# Designing a minibinder against DAD2

How does a helical binder grip a site made mostly of loops? The site on this target, DASH complex subunit DAD2 from Flavobacteriaceae, mixes small nonpolar patches with exposed backbone and acidic charge, each calling for different chemistry.

Target sequence: MEPFKVKFYLYIVVLGSLLSCSSDDIQADDLEEQLKTLVALSESVACVDGNDWQFAGIGSKPCGGPTGYIAYSTSIDTVDFLNRLAAYNEAVRAYNESNGALSDCAFVSPPTRIECEDGKAVLVYQ

Starting binder, 86 residues: SPKRNILREAAETVTNEPEEQIEALELVIKFLKESPEETKLSKKQVREIIRIATRMVKILREADLTEEQLEQYREMIKKIIRKILQ

Modelled complex:
């Protein structure tokens, strides 16, 4: 077998393996990437004064309401951040609906304030 | 099947009363432990639903849930039963 045909065959096998991913696996990978982007934006600015920070609900529980909360600096492009957050939350909701996700529906209370610790925003819960 | 009809009726009649929700969840747990073969669920799915239902019973017994939380529990109980009976 010529070296070119073997090399071409390996490309086809690798592509076939990638195309075997289910739509649920692709959605989960996309959610993970969106979450990583949100976390990176959340951590993109050092926390010097907690009053310059806000929090918003992140994720979507099958029972409704957010999975948790994420802090962000008012100094970032907050319109872009909140748009990305809303898109992520809707994607989580759709993923849960598509997969018939179940939950014990434990309530997640919002934080009461934001403090800076070692240059990082820390959500403080009651 | 009579056992499946018991679950269907529990889903149709459950209210926001915590005691009724506990009763429905205990019927779910009993059904899955005694008759898992009457479902299309995998063994892993059966174990996961039992874990979730058991946790919900504990929360209903130990916490004073709001009316909104009880409505969320009512809807989740219906979802659980629909998944069992699919």
């Amino acid at each position: 077998m010529e070296p070119f045909k073997v090399k071409f065959y390996l490309y086809i096998v690798v592509l076939g393996s990638l195309l075997s991913c289910s739509s649920d696996d692709i959605q989960a990978d996309d959610l993970e990437e969106q979450l990583k982007t949100l976390v990176a934006l959340s951590e993109s600015v050092a926390c010097v004064d907690g009053n310059d920070w806000q929090f918003a609900g992140i994720g979507s529980k099958p029972c409704g309401g957010p999975t948790g909360y994420i802090a962000y600096s008012t100094s970032i492009d907050t319109v872009d951040f909140l748009n990305r957050l809303a898109a992520y939350n809707e994607a989580v909701r759709a993923y849960n609906e598509s997969n018939g996700a179940l939950s014990d529906c434990a309530f997640v209370s919002p934080p009461t304030r934001i403090e800076c610790e070692d240059g990082k925003a820390v959500l403080v819960y009651q | 099947s009579p056992k499946r009809n018991i679950l269907r009726e529990a889903a149709e009649t459950v209210t926001n009363e915590p005691e009724e929700q506990i009763e429905a969840l205990e019927l779910v747990i009993k059904f899955l432990k005694e008759s898992p073969e009457e479902t299309k669920l995998s063994k892993k799915q059966v174990r996961e639903i039992i874990r979730i239902a058991t946790r919900m019973v504990k929360i209903l017994r130990e916490a004073d849930l709001t009316e909104e939380q009880l409505e969320q529990y009512r809807e989740m109980i219906k979802k659980i039963i629909r998944k069992i009976l699919q």

Every structure and effect described here is computed, not measured. Substitutions are always in the binder, and each mutant is compared with the working design, the best so far.

## Around the target's Cys63 and Leu102

Problem. Which is predicted to bind more tightly, the working design or its glutamine 72 to histidine mutant?

Solution. The working design. On helix 4, histidine keeps glutamine's packing and backbone hydrogen bond with target Cys63, while binder Tyr73 stops packing against target Asp104. These contacts offer no clear explanation.

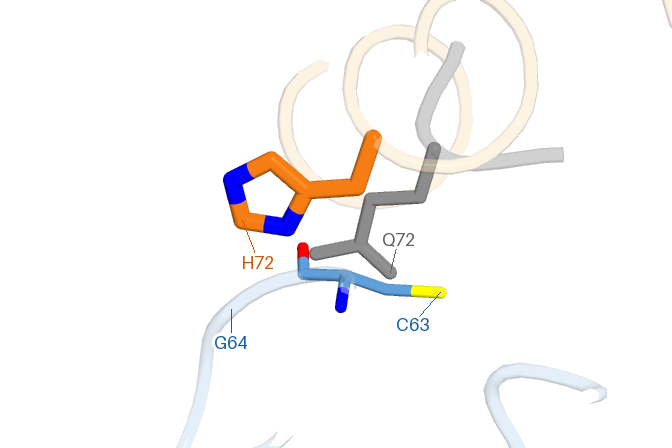
Glutamine 72 to histidine near target Cys63 and Gly64, with the old side chain gray, the new one orange and the target blue. Here and below, any dashes link polar atoms that lie close in one sampled model; the discussion ignores those that don't recur across predictions.

Problem. What is the predicted net effect of lysine 83 to leucine?

Solution. A loss in binding. This helix 4 lysine lies against target Leu102, which leucine only grazes. Reach may matter more here than hydrophobicity.

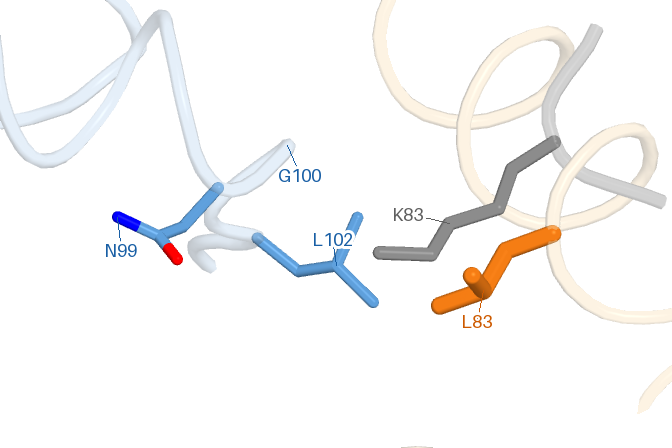
Lysine 83 to leucine near target Asn99, Gly100 and Leu102.

Problem. How does a mutant with isoleucine 49 to glycine and isoleucine 59 to histidine, both in helix 3, stack up?

Solution. Behind, in predicted binding. Position 59 goes from brushing target Asp104 to packing against it and Ala106, but glycine gives up Ile49's contact with target Leu102, and binder Tyr73 leaves Asp104. Losing nonpolar cover on Leu102 is a plausible, unisolated cause.

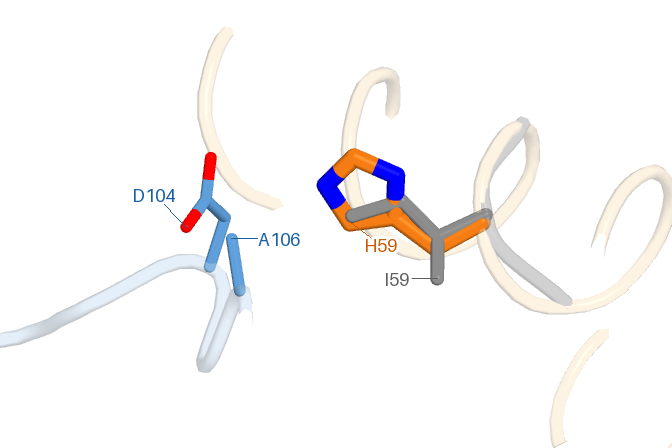
Isoleucine 59 to histidine near target Asp104 and Ala106, with the old binder laid onto the new pose.

Problem. Do aspartate 64 to proline and methionine 76 to phenylalanine weaken predicted binding?

Solution. Yes, greatly, and no reliable pose emerges. Binder Asp64 sits in a loop without steady target contact, whereas Met76, on helix 4, touches target Pro62, Cys63, Leu102, Ser103 and Cys105. A rigid ring may not fit there, though proline could also distort the binder.

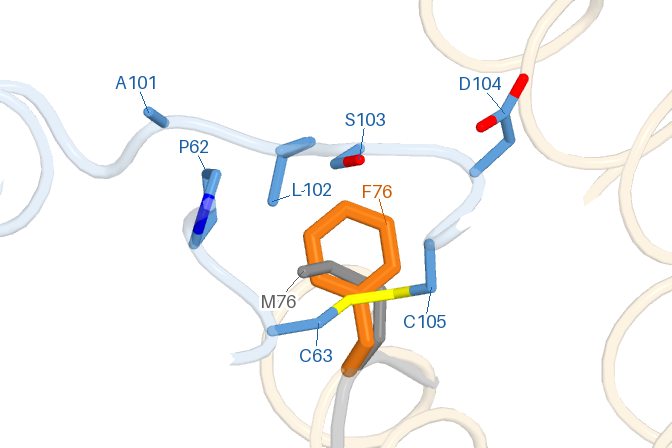
Methionine 76 to phenylalanine, laid onto the earlier pose, near target Pro62, Cys63 and Ala101 through Cys105.

## Along the target's Leu102 to Cys105 loop

Problem. Say whether threonine 66 to serine with tyrosine 73 to phenylalanine raises predicted binding.

Solution. It does, and both substitutions enter the working design. Loop position 66 makes no steady target contact either way. On helix 4, position 73 loses its packing and backbone hydrogen bond with target Asp104 but stays against Cys105. A plain ring may suit that nonpolar neighbor, although neither substitution is tested alone.

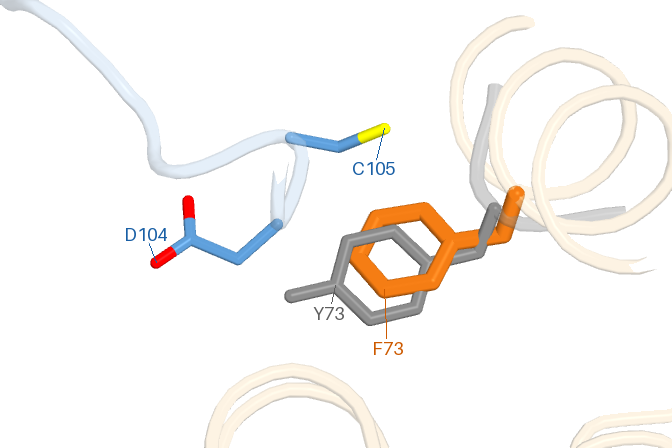
Tyrosine 73 to phenylalanine near target Asp104 and Cys105.

Problem. Which is expected to bind more tightly, the working design or a mutant with isoleucine 52 to valine and lysine 79 to valine?

Solution. The working design. On helix 3, the shorter Val52 keeps target Asp104 but loses Leu102. On helix 4, position 79 trades a glancing touch on Leu102 for packing against target Gly100. Thinner cover on Leu102 may again be the cost.

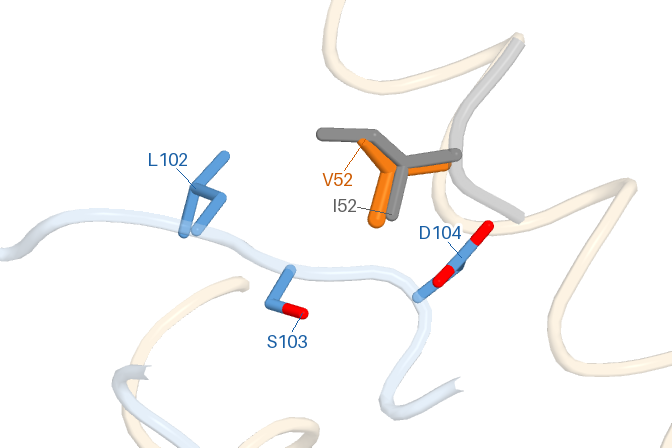
Isoleucine 52 to valine near target Leu102, Ser103 and Asp104.

Problem. What is the predicted net effect of methionine 56 to aspartate?

Solution. A gain in binding, so Asp56 is carried forward. Like methionine, this helix 3 aspartate packs against target Asp104, but it adds a hydrogen bond to the target's Cys105 backbone. That bond seems to outweigh having two negative charges close together. Binder Ile52 also gains target Ser103, while binder Met76 loses it and Gln72 loses its hold on target Cys63.

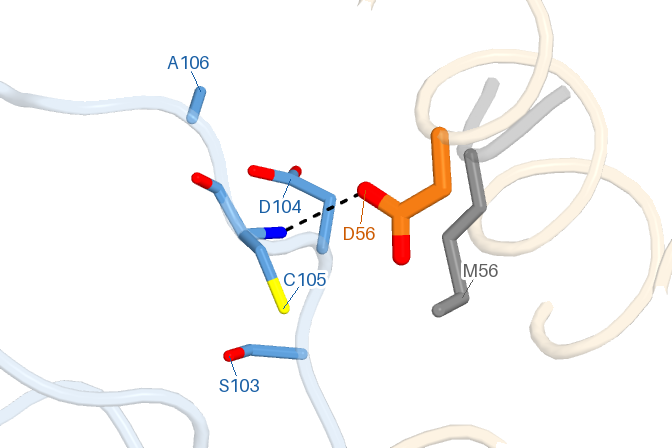
Methionine 56 to aspartate near target Ser103, Asp104, Cys105 and Ala106.

Problem. How does a mutant with isoleucine 52 to glutamate and aspartate 56 to histidine compare?

Solution. It falls far behind in predicted binding, with no dependable pose. Glutamate replaces nonpolar packing on target Leu102, Ser103 and Asp104 with a charge, and histidine replaces the carboxylate bonded to Cys105. Either could be responsible.

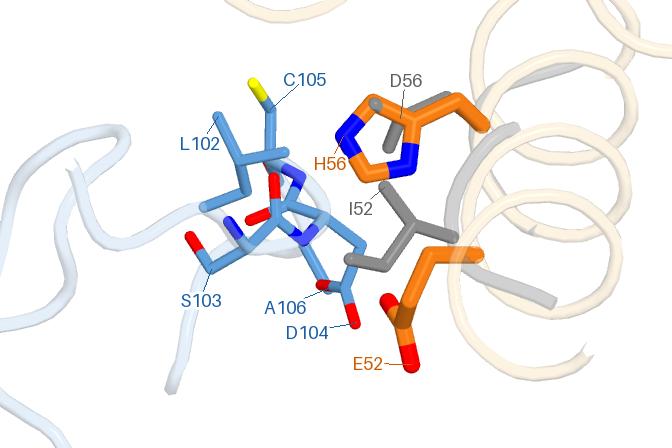
Isoleucine 52 to glutamate and aspartate 56 to histidine, laid onto the earlier pose, near target Leu102 through Ala106.

Problem. Do aspartate 56 to leucine and methionine 76 to lysine make a weaker binder?

Solution. Yes, far weaker by prediction. The binder adopts a different pose, with both new residues against target Val79. Leucine's side chain cannot hydrogen bond and lysine brings charge to a largely nonpolar patch, so the original site probably loses two anchors.

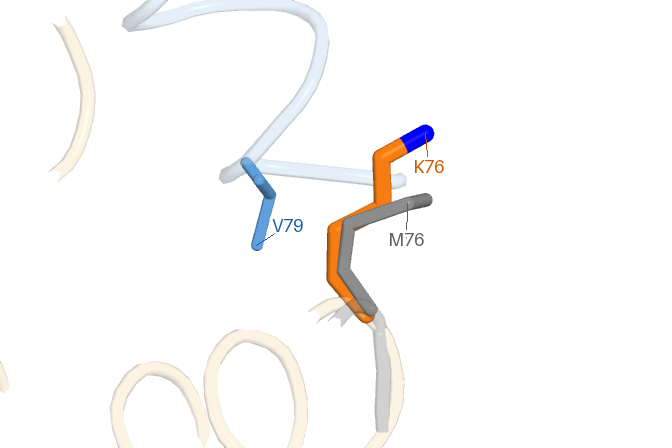
Methionine 76 to lysine near target Val79, with the old binder laid onto the new pose.

Problem. Say whether aspartate 56 to serine raises predicted binding.

Solution. It lowers it sharply. Serine removes the like-charge pairing, but only skims target Asp104 and misses the Cys105 backbone. Binder Met76 loses target Pro62, Cys63 and Leu102, and new contacts from binder Ile59 to Asp104 and Gln72 to Cys105 do not compensate. Serine seems too short to hold the loop in place.

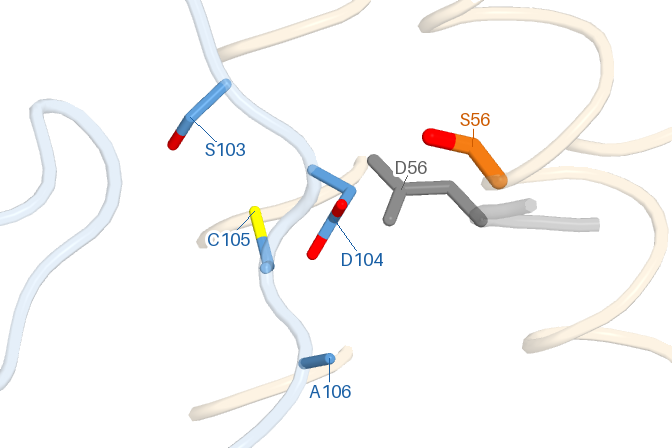
Aspartate 56 to serine near target Ser103, Asp104, Cys105 and Ala106.

Problem. Which is predicted to bind more tightly, the working design or a mutant with isoleucine 52 to histidine and phenylalanine 73 to leucine?

Solution. The working design, by far; the mutant has no trustworthy pose. A polar ring replaces the isoleucine against target Leu102 through Asp104, and a smaller side chain replaces the ring against Cys105. Either may spoil the fit.

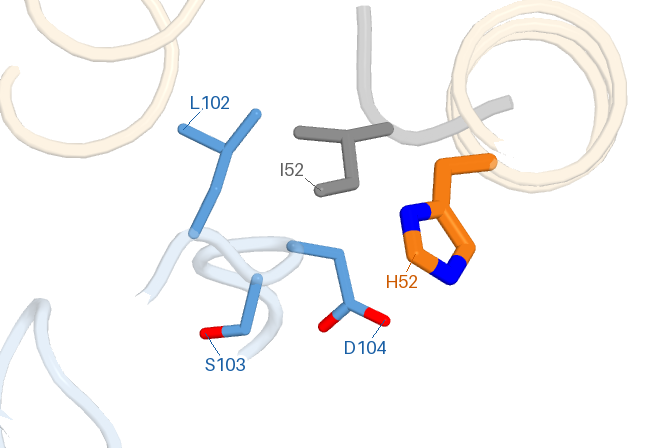
Isoleucine 52 to histidine near target Leu102, Ser103 and Asp104.

## Near the target's Glu97 and Asp104

Problem. What is the predicted net effect of lysine 79 to glutamate?

Solution. A large loss in binding, leaving the pose uncertain. Lysine only brushes target Pro62, Glu97 and Leu102, so little packing is at stake. Repulsion from Glu97 is a reasonable inference.

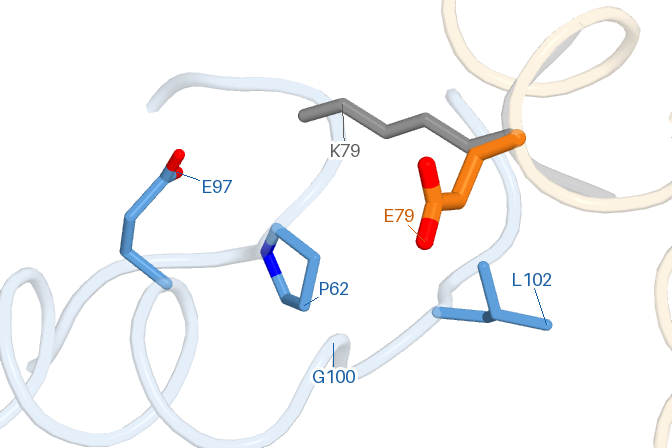
Lysine 79 to glutamate, laid onto the earlier pose, near target Pro62, Glu97, Gly100 and Leu102.

Problem. How does a mutant with arginine 55 to glutamine and glutamine 69 to glutamate stack up?

Solution. Far behind in predicted binding, without a convincing pose. In the working design, Arg55 on helix 3 packs against target Asp104 and forms a salt bridge with it, while Gln69 on helix 4 just grazes target Phe107. Losing the bridge and adding negative charge could both hurt.

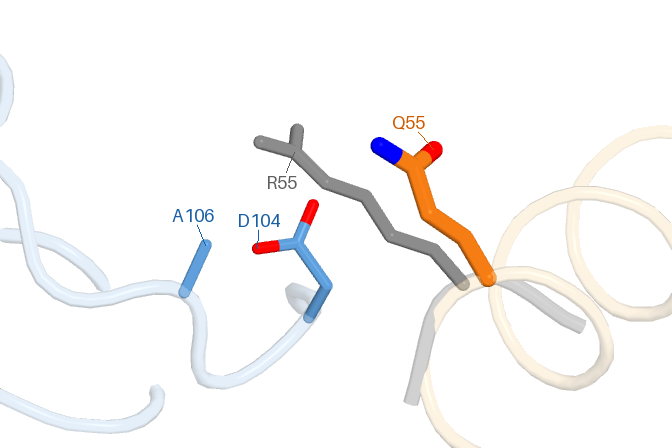
Arginine 55 to glutamine, laid onto the earlier pose, near target Asp104 and Ala106.

## The rim at the target's Ala106, Phe107 and Cys63

Problem. Do proline 18 to lysine and isoleucine 59 to histidine weaken predicted binding?

Solution. No, it is about unchanged, and neither is kept. Position 18, on helix 2, has no steady target contact, and histidine rests on target Ala106 as isoleucine does. This tolerance points toward Gly49 as the trouble in the earlier His59 mutant, though the backgrounds differ.

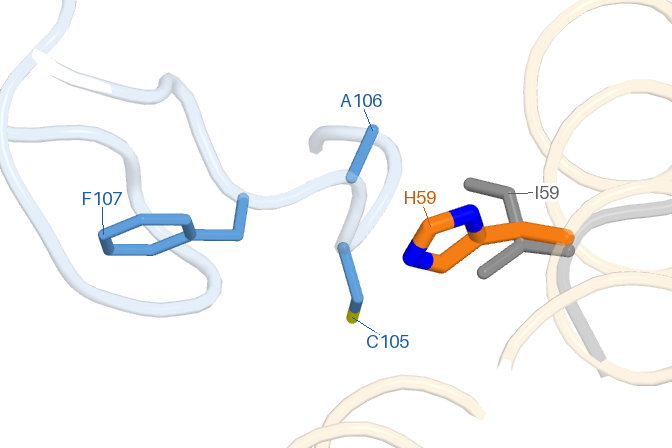
Isoleucine 59 to histidine near target Cys105, Ala106 and Phe107.

Problem. Say whether aspartate 56 to serine with glutamine 72 to leucine raises predicted binding.

Solution. It lowers it greatly. Leu72 packs against target Cys105 and Phe107, and binder Ile59 and Gln69 gain contacts. However, the position 56 hydrogen bond disappears, binder Ile49 leaves target Leu102, and binder Met76 leaves target Pro62. Ser56 alone causes a large drop, and leucine does not rescue it.

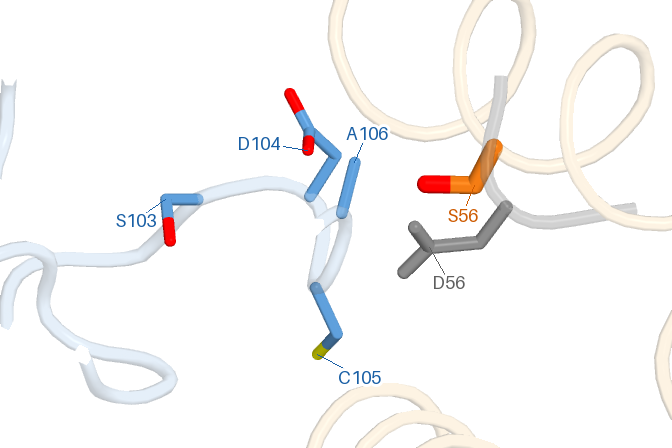
Aspartate 56 to serine near target Ser103, Asp104, Cys105 and Ala106.

Problem. Which is predicted to bind more tightly, the working design or a mutant with lysine 33 to arginine and glutamine 72 to arginine?

Solution. The mutant, and both substitutions are kept. Position 33, on helix 2, makes no steady target contact. Where Gln72 only skims target Cys63, Gly64 and Cys105, arginine packs against Cys63. Its reach may help, though the pair is not separated.

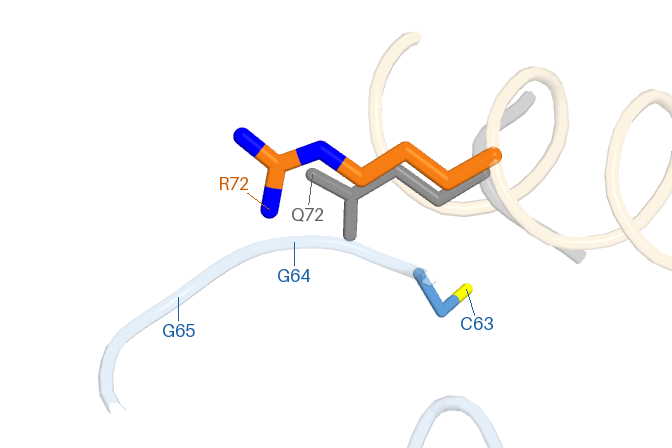
Glutamine 72 to arginine near target Cys63, Gly64 and Gly65.

## What this target wants

That mutant is the best design overall, carrying Arg33, Asp56, Ser66, Arg72 and Phe73. It has a confidently modelled interface and is predicted to bind far better than the start.

Final sequence: SPKRNILREAAETVTNEPEEQIEALELVIKFLRESPEETKLSKKQVREIIRIATRDVKILREADLSEEQLERFREMIKKIIRKILQ

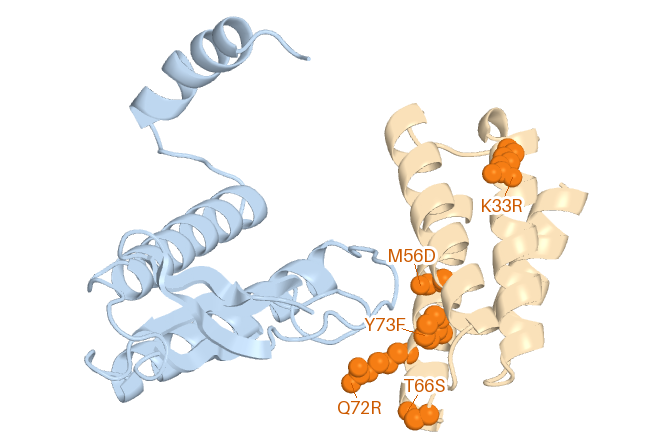
The final complex, with the target pale blue, the binder pale orange and side chains that differ from the start as orange spheres.

The predictions favor covering target Leu102 with binder Ile49, Ile52, Ile80 and the long chain of Lys83, while flexible Met76 spans it and target Pro62, Cys63 and Cys105. They favor binder Asp56 bonding to the Cys105 backbone, with Arg55 beside target Asp104. With less certainty, they favor binder Phe73 on Cys105 and Arg72 on Cys63; position 59 appears tolerant.

They disfavor serine at binder position 56, leucine at 83, histidine at 72 and glutamate at 79. Paired substitutions also caution against shrinking 49 or 52, making 52 polar, replacing Met76 with a ring or a charge, and removing the positive charge at 55.